# Editing an antibody Fv against a DUF2508 protein

The target, a DUF2508 domain-containing protein from Anaerobranca: MKEILELSKQLQEAIKRRDQYELQANLVDKELFDAIYSKYLAEVEYINYIIKQAKALYDREDFHILRKKKNGRKIK

The starting Fv: VH: EVQLQESGPSLVKPSQTLSLTCSVTGDSITLLLLSWIRKFPGNKLEYMGYIDFYGLKEYHPSLKSRISITRDTSKNQYYLQLNSVTTEDTATYYCASLANRVWGAGTTVTVSS VL: DIVLTQSPATLSVTPGDSVSLSCRASQSIFNALHWYQQKSHESPRLLIKYASELESGIPSRFSGSGSGTDFTLSINSVETEDFGMYFCQQRLETLRTFGGGTKLEIK

Backbone model:
Amino acid sequence: MKEILELSKQLQEAIKRRDQYELQANLVDKELFDAIYSKYLAEVEYINYIIKQAKALYDREDFHILRKKKNGRKIK
Amino acid sequence: EVQLQESGPSLVKPSQTLSLTCSVTGDSITLLLLSWIRKFPGNKLEYMGYIDFYGLKEYHPSLKSRISITRDTSKNQYYLQLNSVTTEDTATYYCASLANRVWGAGTTVTVSS
Amino acid sequence: DIVLTQSPATLSVTPGDSVSLSCRASQSIFNALHWYQQKSHESPRLLIKYASELESGIPSRFSGSGSGTDFTLSINSVETEDFGMYFCQQRLETLRTFGGGTKLEIK
Repeated sequence: MKEILELSKQLQEAIKRRDQYELQANLVDKELFDAIYSKYLAEVEYINYIIKQAKALYDREDFHILRKKKNGRKIK
Repeated sequence: EVQLQESGPSLVKPSQTLSLTCSVTGDSITLLLLSWIRKFPGNKLEYMGYIDFYGLKEYHPSLKSRISITRDTSKNQYYLQLNSVTTEDTATYYCASLANRVWGAGTTVTVSS
Repeated sequence: DIVLTQSPATLSVTPGDSVSLSCRASQSIFNALHWYQQKSHESPRLLIKYASELESGIPSRFSGSGSGTDFTLSINSVETEDFGMYFCQQRLETLRTFGGGTKLEIK
């Protein structure tokens, strides 16, 4: 639960940074544009990484919860 | 202030290629990421794809075999090409930029015999 | 493949009513949901960012809530200029998707 919440916070911040870099590209000189574009791409890759980590963690939690429910119902 | 305007034919026959232009004022398109989005007669929106600041592209999987998004930086224009159209491609077509905050007025294309 | 399902498809109200519009995602999109308004003969306008953040220049009667898979757009005391289409959009992936829309119309 805390791990999923922490990944969610990181993802929310990364999504906002990605979008902010897209907006900033319109406001900077060409010399700075390459730096902004590199940061944009880095956030895109980072978001993909966090999604992958969240899916792996979520699948692990679902499996654990499902095993708990199965055992509880069988005891009944 | 960035402004976008779509243009192109209002009527296209089935099996033909739909070609649209998005003209941009207020900034160079080398500094923009441009999305093409369409609205069907039933008021549904479809994100068709985008072309980024350096010309890298990503297309909706359902359109990938038929779509091409390109640009001409010297004319400050983007282009949408959709091959082999059917009546199901009848829609209002929009270009949008600045994290989808700025949209063109849209252009309606009817695909009919 | 992230699908967004909006309900109801149509909502008929009288000016002054307060309403809620629903958007459900087929998988968790965290808070990566935007809300757009589109009035007749206009282009879409961004209302709400990241599920709950009001876009600059949008009246405070609009608000958003939710995270994960269930999201709500609320309009407190609908005004006559608020009638039109409302769309949710996921921005988790670089290939965005839109919900099917809710039409807000006068009763």

The site was mostly helical. The light chain met Ser8 through Glu22, Val44 and Ile51, while the heavy chain covered Glu22 through Tyr40. All structures and binding effects were computed, not measured. Each step edited the parent, the best design so far. Numbering is sequential along each chain.

## 1. Heavy L31R and light R91S

Heavy Leu31 lay against target Asn26 and Phe33. Light Arg91 paired with Asp19 and made a backbone hydrogen bond to Arg18, despite their like charges. I read the predicted effect on binding as negligible, and the parent stayed. Arg31 bonded to Val28's backbone but left Phe33, while Ser91 shed both repulsion and salt bridge, so gains may have offset losses.

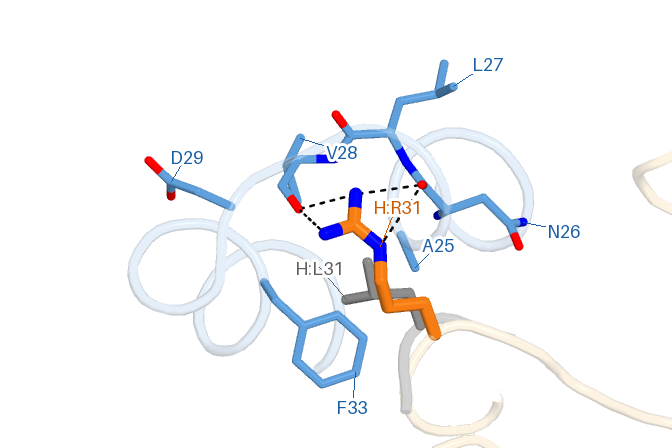
Heavy L31R near target Asn26, Val28 and Phe33, with the old side chain gray, the new orange and the target blue. Only one of the repeated predictions is pictured each time, with dashes for its possible hydrogen bonds; the description keeps to bonds found in a majority of the models.

## 2. Heavy F53Q and R101F

Heavy Phe53 nestled among target Glu22, Ala25, Phe33, Tyr37 and Tyr40; heavy Arg101 grazed Leu23. The pair was predicted to be detrimental and was dropped. Gln53 retained only Phe33 and Tyr37, and Phe101 found no stable partner. A polar amide probably filled this aromatic patch poorly.

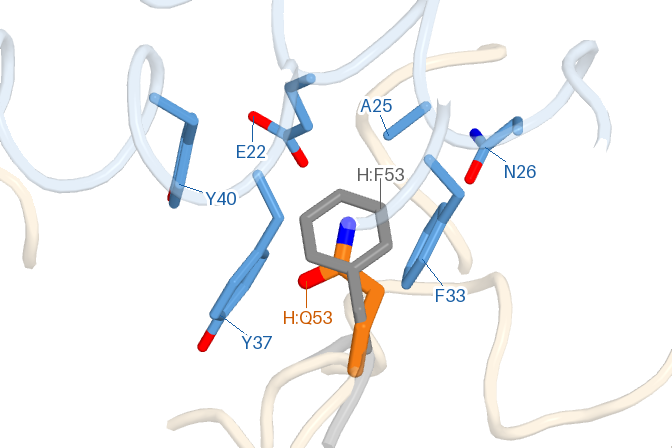
Heavy F53Q among target Phe33, Tyr37 and Tyr40.

## 3. Heavy A99K and light N31L

Heavy Ala99 made a backbone hydrogen bond to target Glu22, and light Asn31 rested on Gln12. Under these edits, predicted binding was worse, and the parent stayed. The variant could not be placed reliably, leaving the cause open.

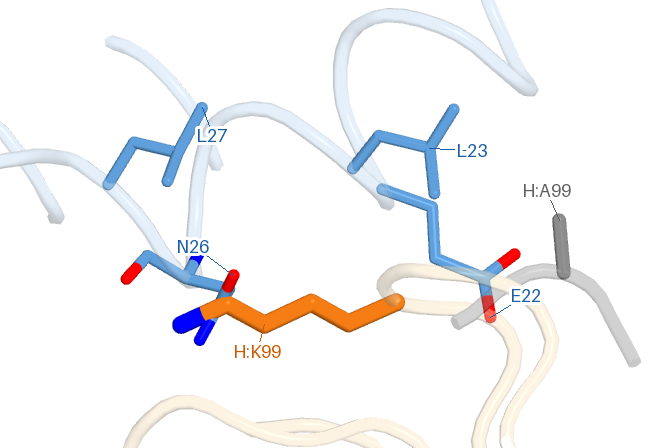
Heavy A99K, overlaid on the parent's pose, near target Glu22 and Leu23.

## 4. Light N31A and L92R

Light Asn31 touched target Gln12, while light Leu92 sat against Leu11 and Ile51. The modelled interaction suffered greatly, and the pair was discarded. No dependable pose emerged, but a charge among hydrophobic side chains was a plausible cost.

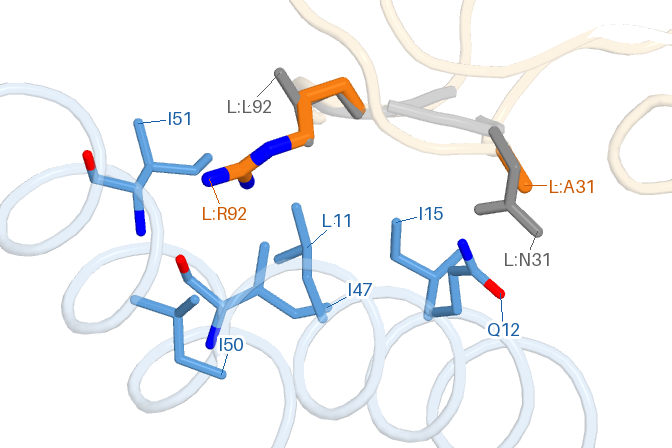
Light L92R and N31A, overlaid on the parent's pose, near target Leu11, Gln12 and Ile51.

## 5. Heavy L98I and light Y50V

Heavy Leu98 brushed target Glu22, Leu23 and Asn26. Light Tyr50 covered Ile15, Lys16 and Asp19, hydrogen-bonding to the last. As I see it, this was a large predicted loss, and the parent stood. The pose was uncertain, though valine lacks both tyrosine's reach and its hydroxyl.

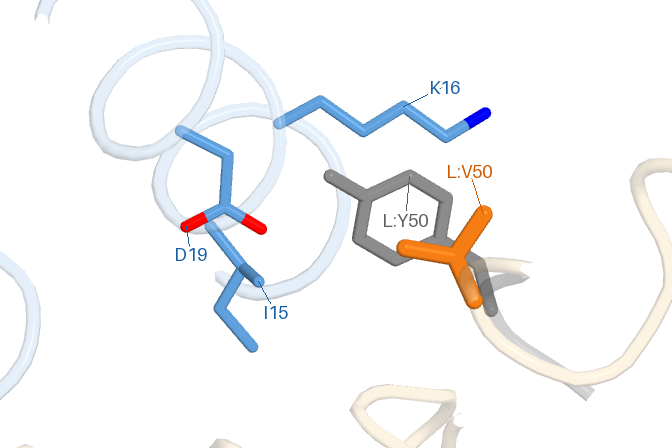
Light Y50V, overlaid on the parent's pose, beside target Ile15, Lys16 and Asp19.

## 6. Heavy Y54F and light F30N

Heavy Tyr54 contacted target Phe33 and Tyr37 and hydrogen-bonded to Asp34; light Phe30 leaned on Ser8 and Leu11. Relative to the parent, these edits were predicted to harm binding, and neither was kept. With no trustworthy pose, either the lost hydroxyl at heavy 54 or the lost ring at light 30 could have been responsible.

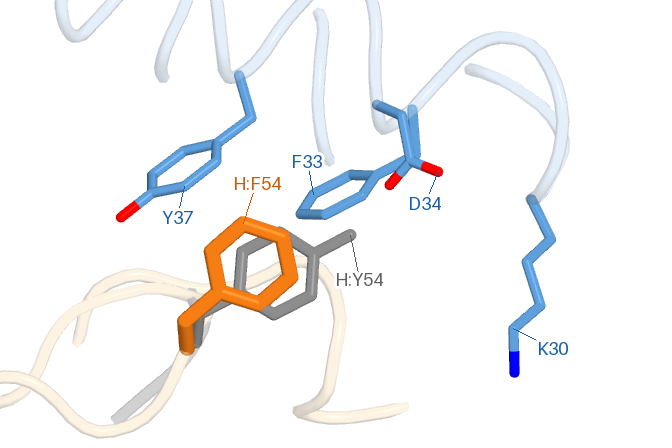
Heavy Y54F beside target Phe33, Asp34 and Tyr37.

## 7. Light Y50S

This edit alone replaced the tyrosine spanning target Ile15, Lys16 and Asp19. Predicted binding was much worse, so Tyr50 remained. The complex was unresolved, but a short hydroxyl side chain apparently could not replace the ring. The same missing ring could explain step 5.

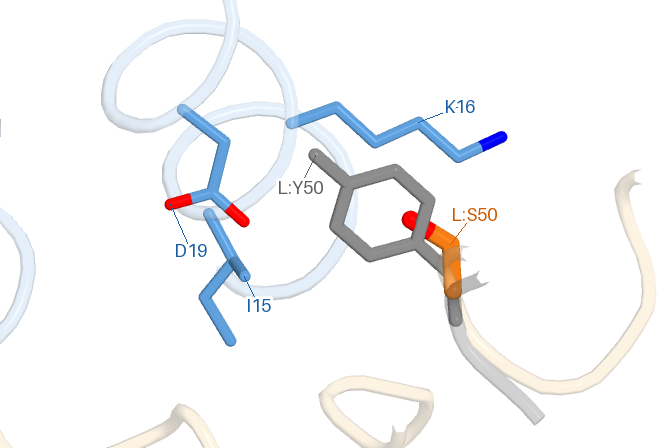
Light Y50S beside target Ile15, Lys16 and Asp19.

## 8. Heavy L56I and L98I

Both heavy leucines were peripheral, Leu56 skimming target Tyr37 and Leu98 skimming Glu22, Leu23 and Asn26. The computed interaction was essentially unaffected, and the parent stayed. The isoleucines also made only glancing contact. This tolerance pointed further to Y50V as the liability in step 5.

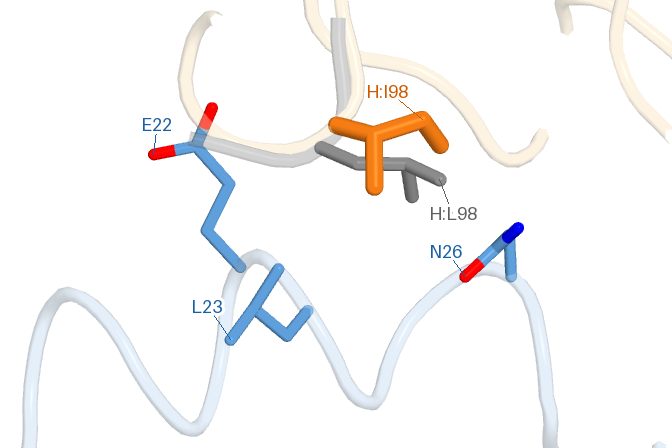
Heavy L98I near target Glu22, Leu23 and Asn26.

## 9. Light F30W

Light Phe30 lay against target Ser8 and Leu11. I count this edit a predicted gain, and it gave the new parent. Trp30 kept those contacts, reached Ala54 and hydrogen-bonded to Ser8. The indole probably helped by offering a broader face and a hydrogen-bond donor.

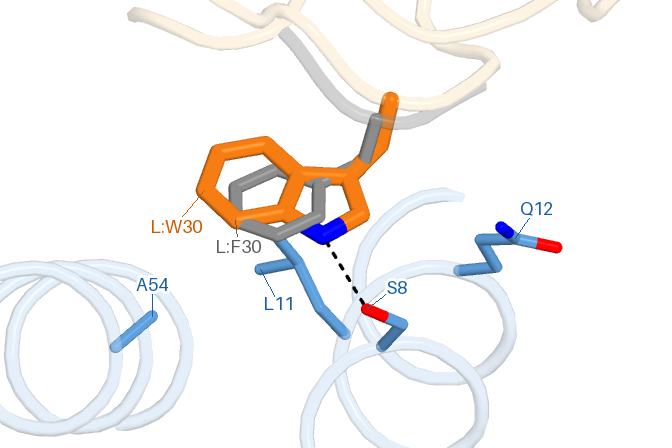
Light F30W among target Ser8, Leu11 and Ala54.

## 10. Heavy A99I

Heavy Ala99 held target Glu22 through a backbone hydrogen bond. The edit was predicted to be neutral and was not adopted. Ile99 kept the bond and lay against Asp19, Glu22 and Leu23. Extra hydrophobic bulk perhaps earned little beside carboxylates.

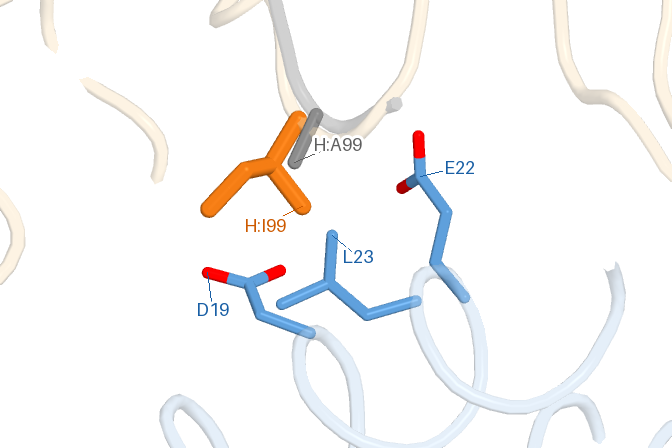
Heavy A99I near target Asp19, Glu22 and Leu23.

## 11. Heavy L31A and light L92P

In this parent, heavy Leu31 touched target Phe33, and light Leu92 met Leu11 and Ile51, with a backbone hydrogen bond to Arg18. Under these edits, modelled binding was far worse, and both were rejected. No reliable pose was obtained. Proline may have distorted the loop, although alanine also removed hydrophobic surface.

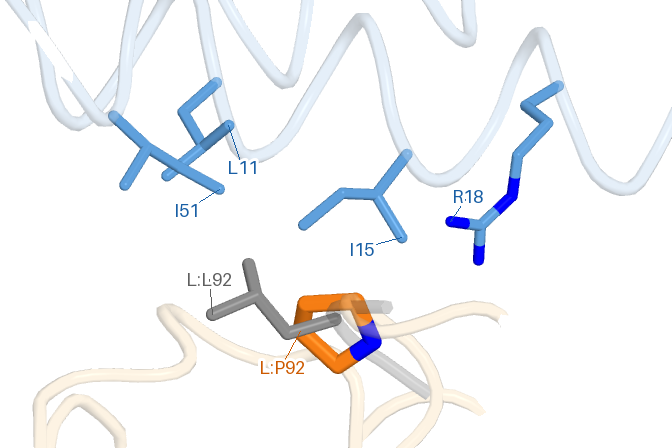
Light L92P, overlaid on the parent's pose, near target Leu11, Arg18 and Ile51.

## 12. Heavy L98N and light W30Y

Heavy Leu98 now rested on target Asn26, while light Trp30 engaged Ser8, Leu11 and Ala54. The predicted interaction suffered badly, and the parent stood. The variant's placement was uncertain. Losing the indole may have contributed, but so might a polar residue at heavy 98.

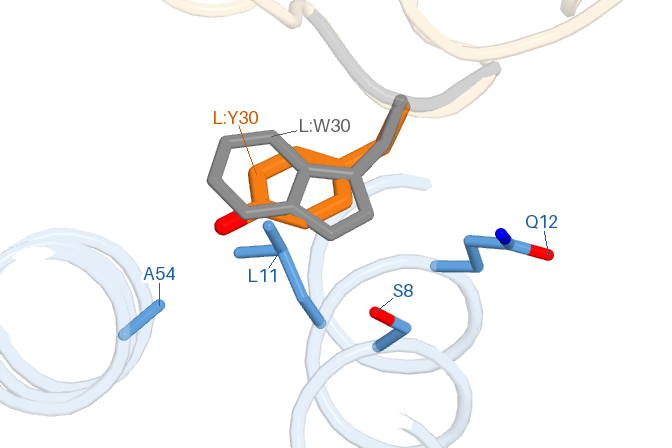
Light W30Y, overlaid on the parent's pose, near target Ser8, Leu11 and Ala54.

## 13. Heavy L31R and light N31D

Heavy Leu31 contacted target Phe33, and light Asn31 contacted Gln12. To my eye this was a gain in predicted binding, and both edits were carried forward. Arg31 hydrogen-bonded to the backbone of Ala25 and Val28, where the helix gave way to a loop, while Asp31 stayed on Gln12. Carbonyls there may suit arginine, and aspartate may complement nearby Lys16, but neither edit was tested alone.

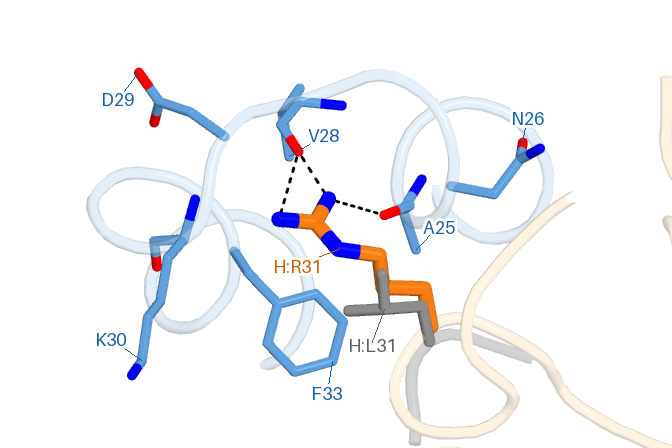
Heavy L31R near target Ala25, Val28 and Phe33.

## 14. Heavy A99I and light E93G

Heavy Ala99 still bonded to target Glu22, whereas light Glu93 had no lasting target contact. The pair was expected to be neutral, so the parent stayed. Ile99 again met Asp19, Glu22 and Leu23, and the Gly93 backbone bonded to Arg18. Light Leu92 lost Leu11, possibly cancelling any benefit.

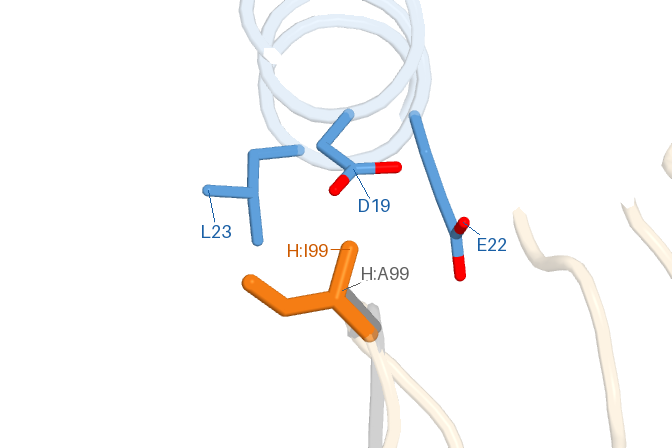
Heavy A99I beside target Asp19, Glu22 and Leu23.

## 15. Heavy A99I

The alanine bonded to target Glu22 was replaced alone, on the current parent. Computed binding was little changed, and Ala99 remained. Ile99 made its earlier side-chain contacts without the backbone bond, again suggesting room for bulk but no reward.

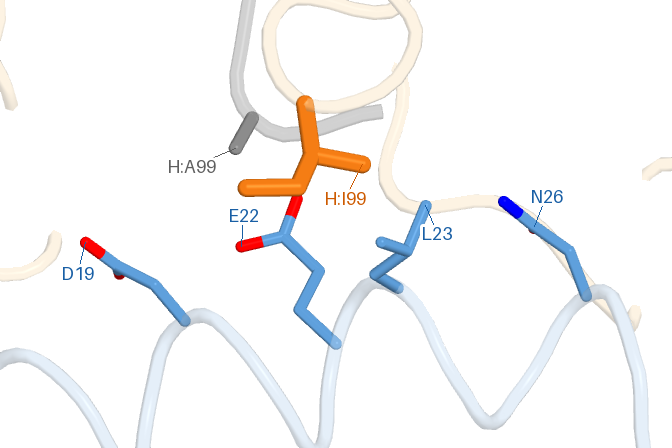
Heavy A99I near target Asp19, Glu22, Leu23 and Asn26.

## 16. Light R91S and E93G

Light Arg91 paired with target Asp19 and bonded through backbone to the like-charged Arg18; light Glu93 lacked a steady partner. The predicted interaction benefited, and this variant became the parent. Ser91 and Gly93 both made backbone hydrogen bonds to Arg18. Less repulsion and a more pliable loop may have accommodated that arginine. Each edit had previously appeared in a neutral pair, so neither could take sole credit.

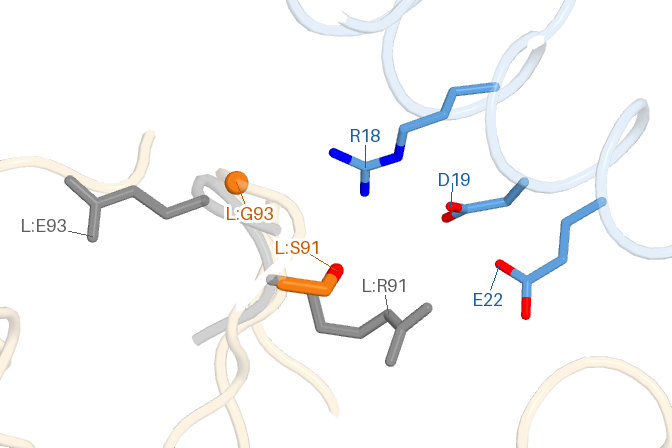
Light R91S and E93G near target Arg18, Asp19 and Glu22.

## 17. Heavy Y54R and N100L

Heavy Tyr54 lay on target Phe33 and Tyr37 and hydrogen-bonded to Asp34; heavy Asn100 hydrogen-bonded to Asn26. I regard the predicted result as a draw, and the parent was retained. Arg54 formed a salt bridge with Asp34 and kept Tyr37, while Leu100 merely rested on Asn26. The new charge pair may have balanced the lost contacts.

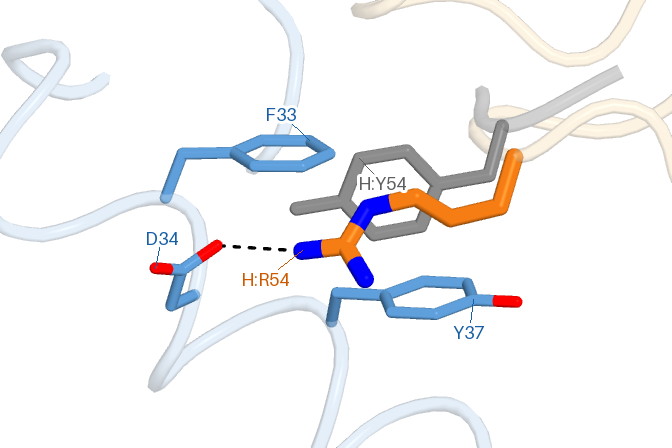
Heavy Y54R beside target Phe33, Asp34 and Tyr37.

## What the predictions favored

The best design came from step 16 and was predicted to bind far better than the start. It carried heavy L31R and light F30W, N31D, R91S and E93G.

Its sequence: VH: EVQLQESGPSLVKPSQTLSLTCSVTGDSITRLLLSWIRKFPGNKLEYMGYIDFYGLKEYHPSLKSRISITRDTSKNQYYLQLNSVTTEDTATYYCASLANRVWGAGTTVTVSS VL: DIVLTQSPATLSVTPGDSVSLSCRASQSIWDALHWYQQKSHESPRLLIKYASELESGIPSRFSGSGSGTDFTLSINSVETEDFGMYFCQQSLGTLRTFGGGTKLEIK

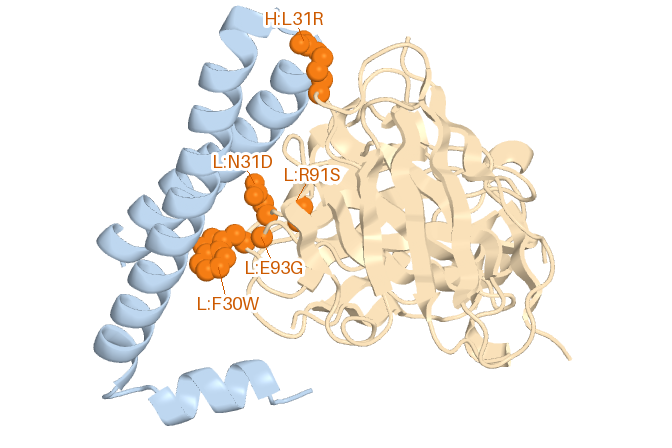
The final complex, with the target pale blue, the binder pale orange and side chains differing from the start as orange spheres.

The predictions favored aromatic anchors across the site. Single edits gave the firmest evidence, for light Trp30 at target Ser8, Leu11 and Ala54, and light Tyr50 at Lys16 and Asp19. Paired edits supported heavy Phe53 among target Phe33, Tyr37 and Tyr40, and hydrophobic light Leu92 beside Ile51.

Polar contacts completed the modelled interface. Heavy Arg31 bonded to target Val28's backbone, light Asp31 lay on Gln12, and heavy 54 offered Asp34 a donor, whether tyrosine or arginine. Light Glu53 and Arg96 paired with target Lys16 and Glu22. Around target Arg18, the predictions preferred small, uncharged residues at light 91 and 93 together.

They argued against shrinking light Tyr50 and, less directly, against removing the rings at light 30 or heavy 53 or placing arginine or proline at light 92. Isoleucine at heavy 56, 98 or 99 brought no predicted advantage.